# Tuning a minibinder against a YqcC family protein

The target, a YqcC family protein from Pseudomonadota: MRHREEIILQITDAIEGELRRLELWELHTPAPEALLSEQPFCFDTLTFTQWLQWIFLVRVRKTITNGLPLPTRSDIHPLAEHVFADLDFDSAALLKSIKRFDRAISQSPDDTGSP

The starting design, a 77-residue minibinder: QELSEEEYEELEEEYEKIIEKIIEDLKSGKITKKEAKRLLKFVVKEASKYFDGGDVLFFPGIISTKPLIELFKLLSQ

Folding the sequences together gives this model.
């Protein structure tokens, strides 16, 4: 596992930790139909924090552990910032972790001009 | 899968215009929320062919989140 992937996994752990601290971590999975939404972020079937737990974290961790390519762009932070602005909870650390994820994904391992 | 920077920017602008058109038509009553959701589904499916790893994270790589946020607001009332 490359160092960048280790950092991304640490960020996913931080995101999970914030979801648990904020009491947003759910014990029971949503209905299978909700997880199969064809809309971005499953906006029609899941809350944003449900999408983080049940889709985002699951897929990022599975992608890394299976050695599959990660996406080259991520821009989740603006949506998170918008969603959390209307909610009354201490979201600062969760937002910071989501921003760290966006930055880590958007940093190319080949950013030095190497193939 | 590998787009030039210019090709990426052109596609990003095209998808942004499509999303903005959906928003305009929804606000004016030319389409319903159900129709807007159907159109968004097709836009995301078409755009997904430019994501590394397909739909691994199920989020738009080439579609700006700002117009998506406005569209989500209109669809979530």
């Amino acid at each position: 596992m490359r160092h960048r992937e280790e950092i991304i996994l640490q960020i996913t752990d931080a995101i999970e930790g914030e979801l648990r601290r904020l009491e947003l971590w759910e014990l029971h999975t949503p209905a299978p139909e909700a997880l199969l939404s064809e809309q971005p972020f499953c906006f029609d079937t899941l809350t944003f924090t449900q999408w983080l737990q049940w889709i985002f974290l699951v897929r990022v961790r599975k992608t890394i552990t299976n050695g599959l390519p990660l996406p080259t762009r991520s821009d989740i932070h603006p949506l998170a910032e918008h969603v959390f602005a209307d909610l009354d909870f201490d979201s600062a650390a969760l937002l910071k972790s989501i921003k760290r994820f966006d930055r880590a994904i958007s940093q190319s391992p080949d950013d030095t001009g190497s193939p | 899968q590998e787009l030039s920077e210019e090709e990426y920017e052109e596609l990003e602008e095209e998808y942004e215009k499509i999303i903005e058109k959906i928003i305009e038509d929804l606000k004016s009553g030319k389409i319903t929320k159900k129709e807007a959701k159907r159109l968004l589904k097709f836009v995301v499916k078409e755009a997904s062919k430019y994501f590394d790893g397909g739909d691994v994270l199920f989020f738009p790589g080439i579609i700006s989140t700002k117009p998506l946020i406005e569209l989500f607001k209109l669809l979530s009332q």

The site includes two target loops. One spans S37 to F43 and places acidic E38 near the hydrophobic P40, F41 and F43; the other spans P71 to D75 and carries basic R73. Target helices supply mostly nonpolar side chains, including W51, F56, I76, L79 and F101, along with R59 and H82.

All structures and effects here come from comparing computer predictions of the complex, with nothing measured. Substitutions are always in the binder, and each variant is built on and compared with the running best, initially the starting design.

## 1. L57N

Predicted affinity increases with L57N. In the binder's loop, leucine rests against target R59, V60 and P71. Asparagine instead hydrogen-bonds to the backbone of target L35 and S37 and touches target C42, while its own backbone bonds to target W51. Binder F58 also gains contact with target F56 and R59. The amide probably helps by satisfying backbone groups that a leucine side chain cannot. This becomes the running best.

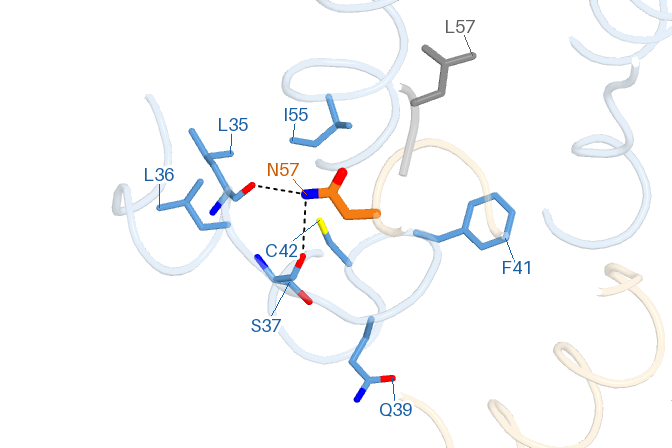
L57N near target L35, S37 and C42, with the old binder laid onto the new pose, the old side chain gray, the new one orange and target residues blue. Dashes in these pictures mark polar contacts in a single prediction; only those that persist from model to model count as bonds in the text.

## 2. V44S + I62F

The V44S + I62F variant is predicted to bind more tightly. Position 44 in helix 2 touches target P40 as either valine or serine. In helix 3, I62 has no steady partner, whereas F62 lies against target R73. An aromatic face suits arginine's flat guanidinium group and may explain the gain, though neither substitution is tested alone. Both are carried forward.

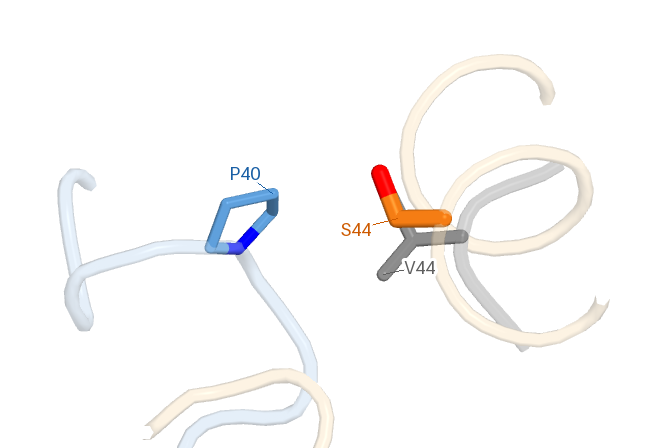
V44S beside target P40.

## 3. P60F

P60F leaves predicted affinity about the same. The helix 3 proline makes backbone hydrogen bonds with target S74 and D75. Phenylalanine keeps the latter and nestles against target P71, S74, I76 and F101. The added burial may be offset by losing the other bond or proline's rigidity. The running best keeps P60.

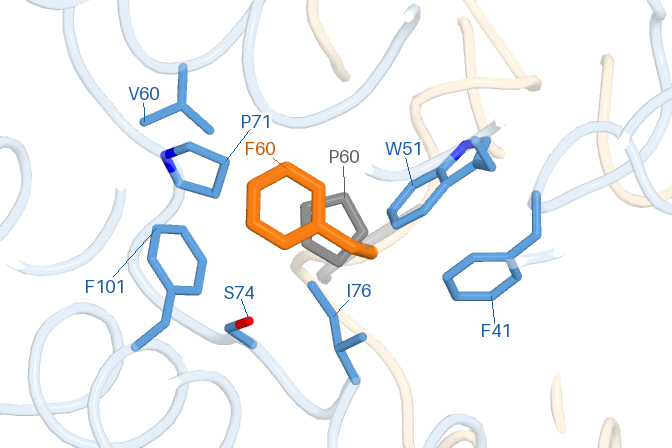
P60F among target P71, S74, I76 and F101.

## 4. F59M + L68F

The predicted effect of F59M + L68F is neutral, and neither is kept. In helix 3, F59 covers target P40 and F41, while methionine finds no steady contact. In helix 4, L68 only grazes those residues, and phenylalanine reaches target P40 more fully. One ring may compensate for the other, although contacts also change elsewhere, with binder T65 leaving target F41.

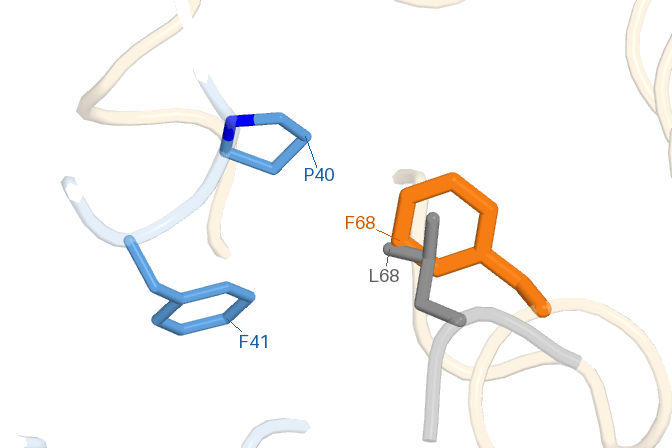
L68F next to target P40 and F41.

## 5. D55F + S64G

With D55F + S64G, predicted affinity decreases. Binder loop residue D55 forms a salt bridge with target R59. Phenylalanine touches target R59, T63 and P71 but cannot pair with the charge. G64 drops serine's faint contact with target D75, and binder N57 loses its bond to target L35. The missing salt bridge is a plausible cause, as is extra flexibility from glycine. The pair is discarded.

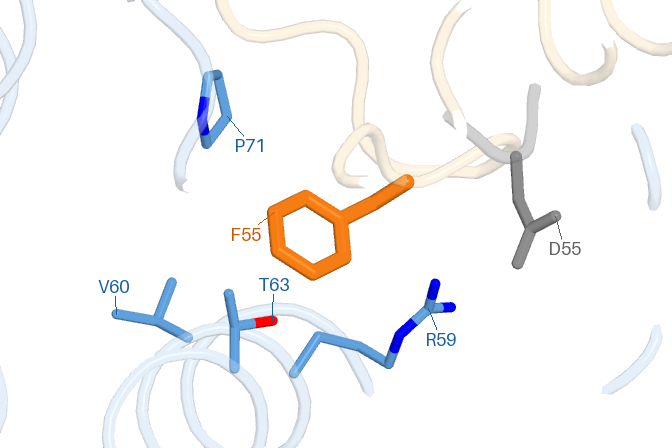
D55F with target R59, T63 and P71.

## 6. F59Y + P60L

F59Y + P60L is predicted to bind more weakly and is dropped. Position 59 moves from target P40 and F41 to target P71, and L60 lacks proline's backbone bonds to target S74 and D75. The binder shifts: its F62 gains hydrophobic partners, but its Y8, K37 and L40 lose their contacts with target R73, Q39 and P40, respectively. The new arrangement apparently gives up more than it recovers.

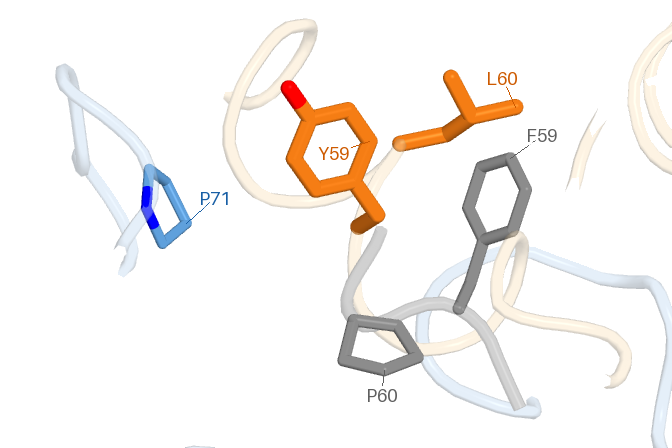
F59Y + P60L near target P71, with the old binder laid onto the new pose.

## 7. V56Y + F72H

V56Y + F72H has a strongly negative predicted effect. In the running best, loop residue V56 touches target E38, and F72 in helix 4 sits among target F41, F43 and L79. The variant cannot be placed reliably, so its contacts are unknown. Polar histidine may suit that greasy patch poorly, or tyrosine may crowd the loop. Neither is retained.

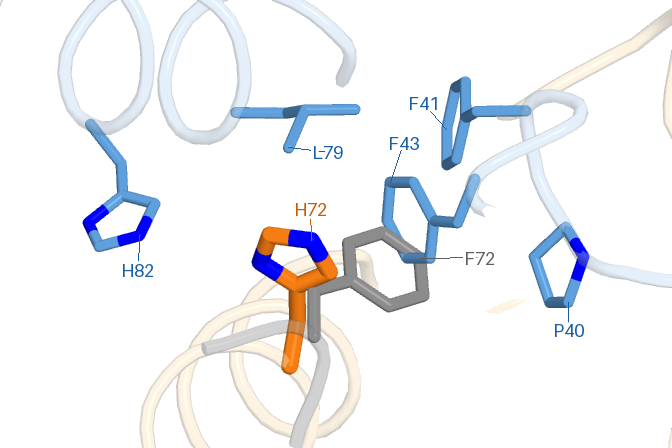
F72H with target F41, F43 and L79.

## 8. G53N + P60Q

Predicted affinity is essentially unchanged by G53N + P60Q. Loop position 53 has no steady target contact either way. Q60 trades proline's backbone bonds for contact with target P40 and F41, while binder V56 and F58 lose some packing. These changes seem to balance, and the running best stands.

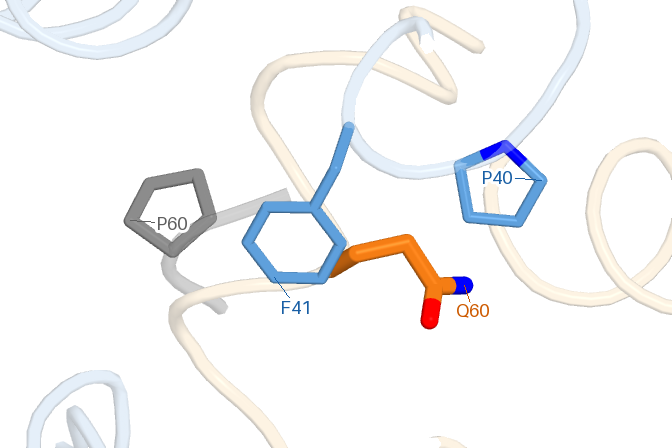
P60Q beside target P40 and F41, with the old binder overlaid on the new pose.

## 9. L40K

L40K sharply decreases predicted affinity. The helix 2 leucine lies against target P40 and F43, and with lysine no dependable binding geometry emerges. Because the substitution comes alone, the loss can be assigned to this position. A charged group is probably costly against those nonpolar rings, so L40 stays.

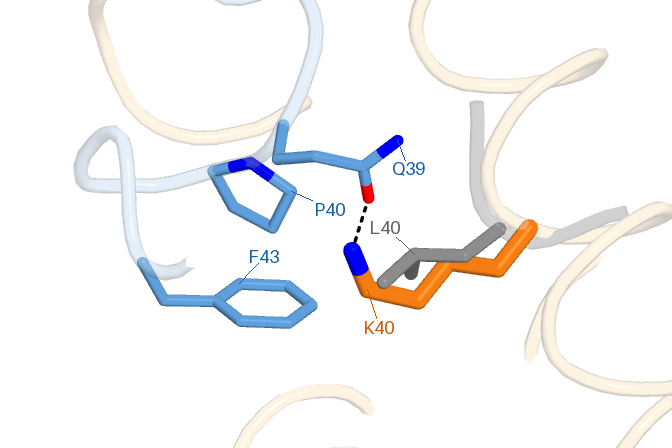
L40K near target Q39, P40 and F43.

## 10. L40D + F72M

Weaker binding is predicted for L40D + F72M. Aspartate only brushes the patch that leucine covered, and methionine holds target F43 and L79 but loses target F41. The binder repositions, and its N57 lets go of target L35, S37 and C42. Reduced hydrophobic cover on this target loop likely outweighs new contacts from binder F58 and F62. The running best is unchanged.

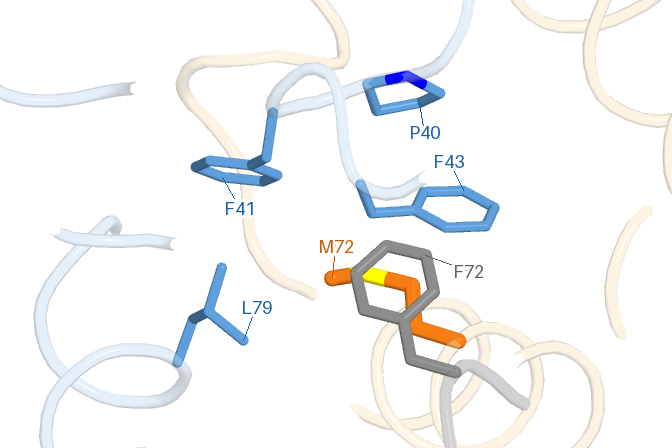
F72M among target P40, F41, F43 and L79.

## 11. E5W + D55W

E5W + D55W is predicted to bind far more weakly and is set aside. E5 in helix 1 and D55 in the loop form salt bridges with target R73 and R59, respectively. W5 still touches its arginine, W55 has no steady partner, and binder Y8 loses target R73. Lost charge pairing is a reasonable explanation, though each substitution's share is unknown.

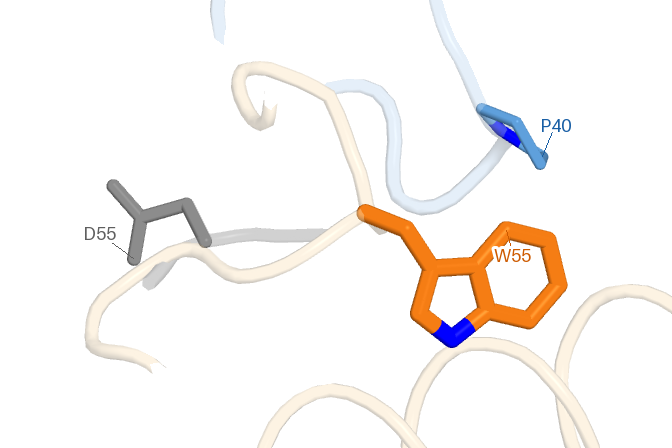
D55W and target P40, with the old binder laid onto the new pose.

## 12. F62L + I69T

For F62L + I69T, the predicted effect is negative. Leucine loses the ring's contact with target R73, consistent with the reading of variant 2. In helix 4, T69 still meets target L79 and H82, but it offers less nonpolar surface than isoleucine and could also contribute. F62 and I69 remain.

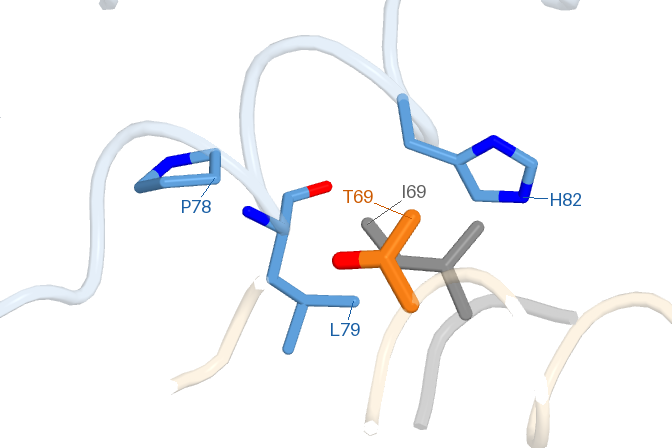
I69T against target P78, L79 and H82.

## 13. L40A + P60I

Predicted affinity falls with L40A + P60I, so neither is adopted. Alanine loses leucine's contacts with target P40 and F43, presumably because it is too short. I60 touches target W51 but gives up the backbone bonds to target S74 and D75. Position 60 has tolerated other residues, which makes L40A the likelier cause without clearing isoleucine.

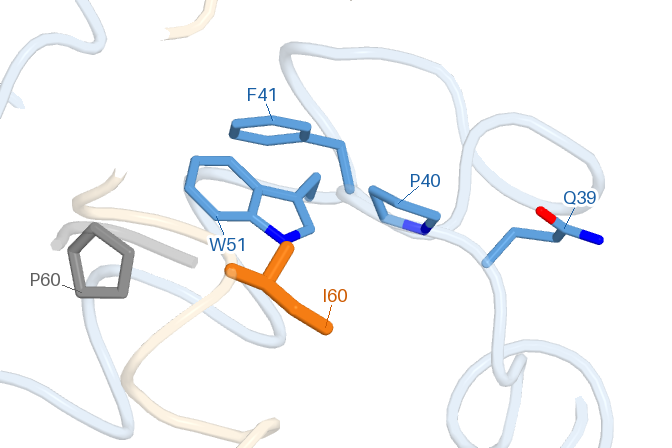
P60I near target P40, F41 and W51, with the old binder overlaid on the new pose.

## 14. K41E + F72N

K41E + F72N brings a large decrease in predicted affinity. K41 in helix 2 normally pairs with target E38, while F72 contacts target F41, F43 and L79. The modelled complex is too uncertain to show what replaces these interactions. Repulsion between glutamates and an amide in a hydrophobic patch are both plausible penalties. The variant is dropped.

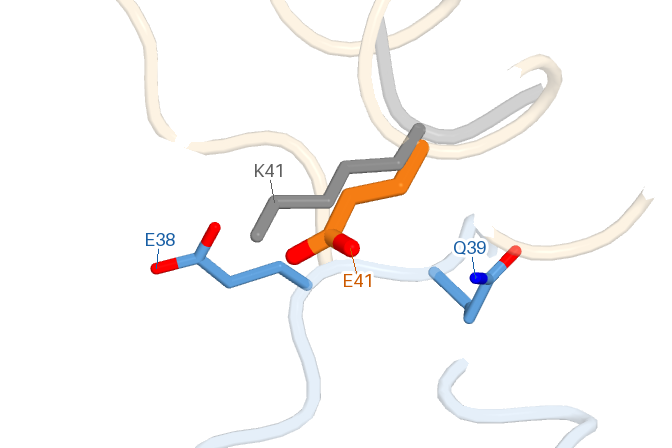
K41E beside target E38 and Q39.

## 15. E5Q + L40F

Much weaker binding is predicted for E5Q + L40F. Glutamine loses the salt bridge to target R73. F40 contacts target Q39 and P40 but misses target F43, which leucine reaches. Shape may therefore matter alongside hydrophobicity at position 40, although the lost charge could also account for the drop. Neither is carried forward.

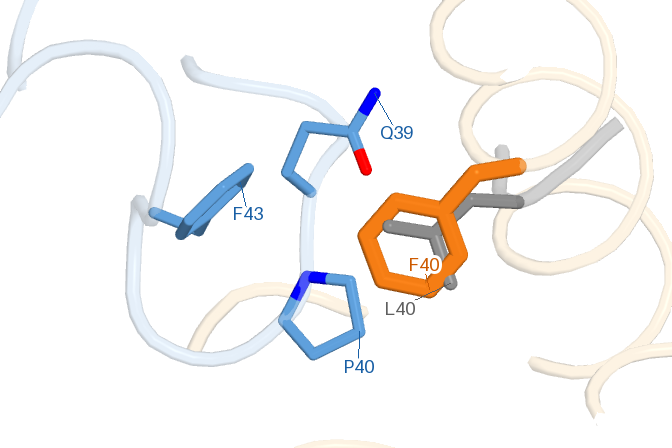
L40F with target Q39, P40 and F43.

## 16. I18K + G61A

With I18K + G61A, predicted affinity increases greatly. Position 18 in helix 1 has no steady target contact before or after. In helix 3, A61 keeps glycine's backbone bond to target D75 and adds contact with target F41, W51 and I76. Binder Y8 gains contact with target T72 and a hydrogen bond to the backbone of target R73, and binder E9 forms a salt bridge with that arginine.

The methyl group plausibly fills a hydrophobic gap and steadies the helix, but I18K could contribute indirectly through helix 1. Both enter the running best.

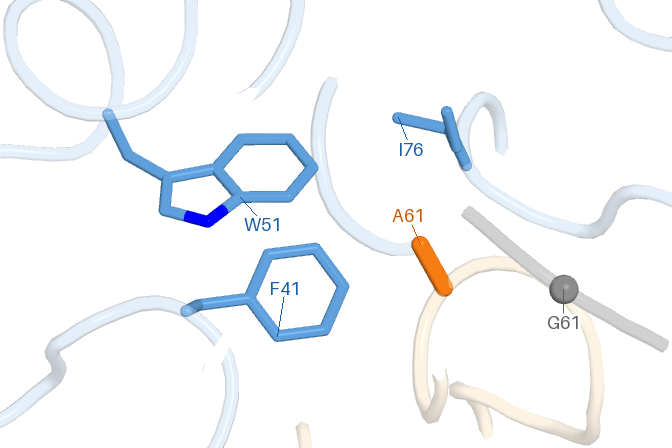
G61A among target F41, W51 and I76, with the old binder laid onto the new pose.

## The final design and what the predictions favor

Variant 16 is the overall best. It carries I18K + V44S + L57N + G61A + I62F, has a confidently modelled interface, and is predicted to bind far more tightly than the start.

Its sequence: QELSEEEYEELEEEYEKKIEKIIEDLKSGKITKKEAKRLLKFVSKEASKYFDGGDVNFFPAFISTKPLIELFKLLSQ

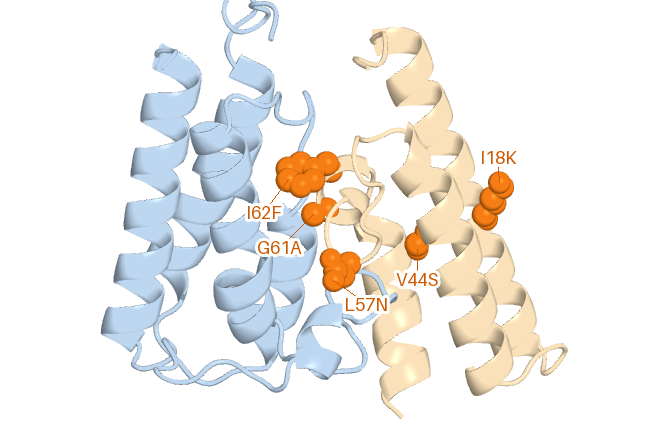
The final complex, with the target pale blue, the binder pale orange and side chains that differ from the start as orange spheres.

The predictions favor hydrophobic cover over target P40, F41, F43 and L79, supplied by binder L40, I69 and F72, together with an amide at binder position 57 that bonds to the target's backbone. The evidence is cleanest for L40 and N57, since single substitutions isolate them. Paired substitutions support a small nonpolar residue at binder position 61 and an aromatic one at 62, which in the final complex touches target P71, R73, S74 and F101.

Around this core, the predictions favor complementary charges: acidic binder residues facing target R59 and R73, and lysine facing target E38. They disfavor charging or shrinking binder L40 and, on paired evidence, making F72 polar or trading salt bridges for bulky rings. Adding bulk at binder position 60 brings no predicted gain, even when it touches more of the target.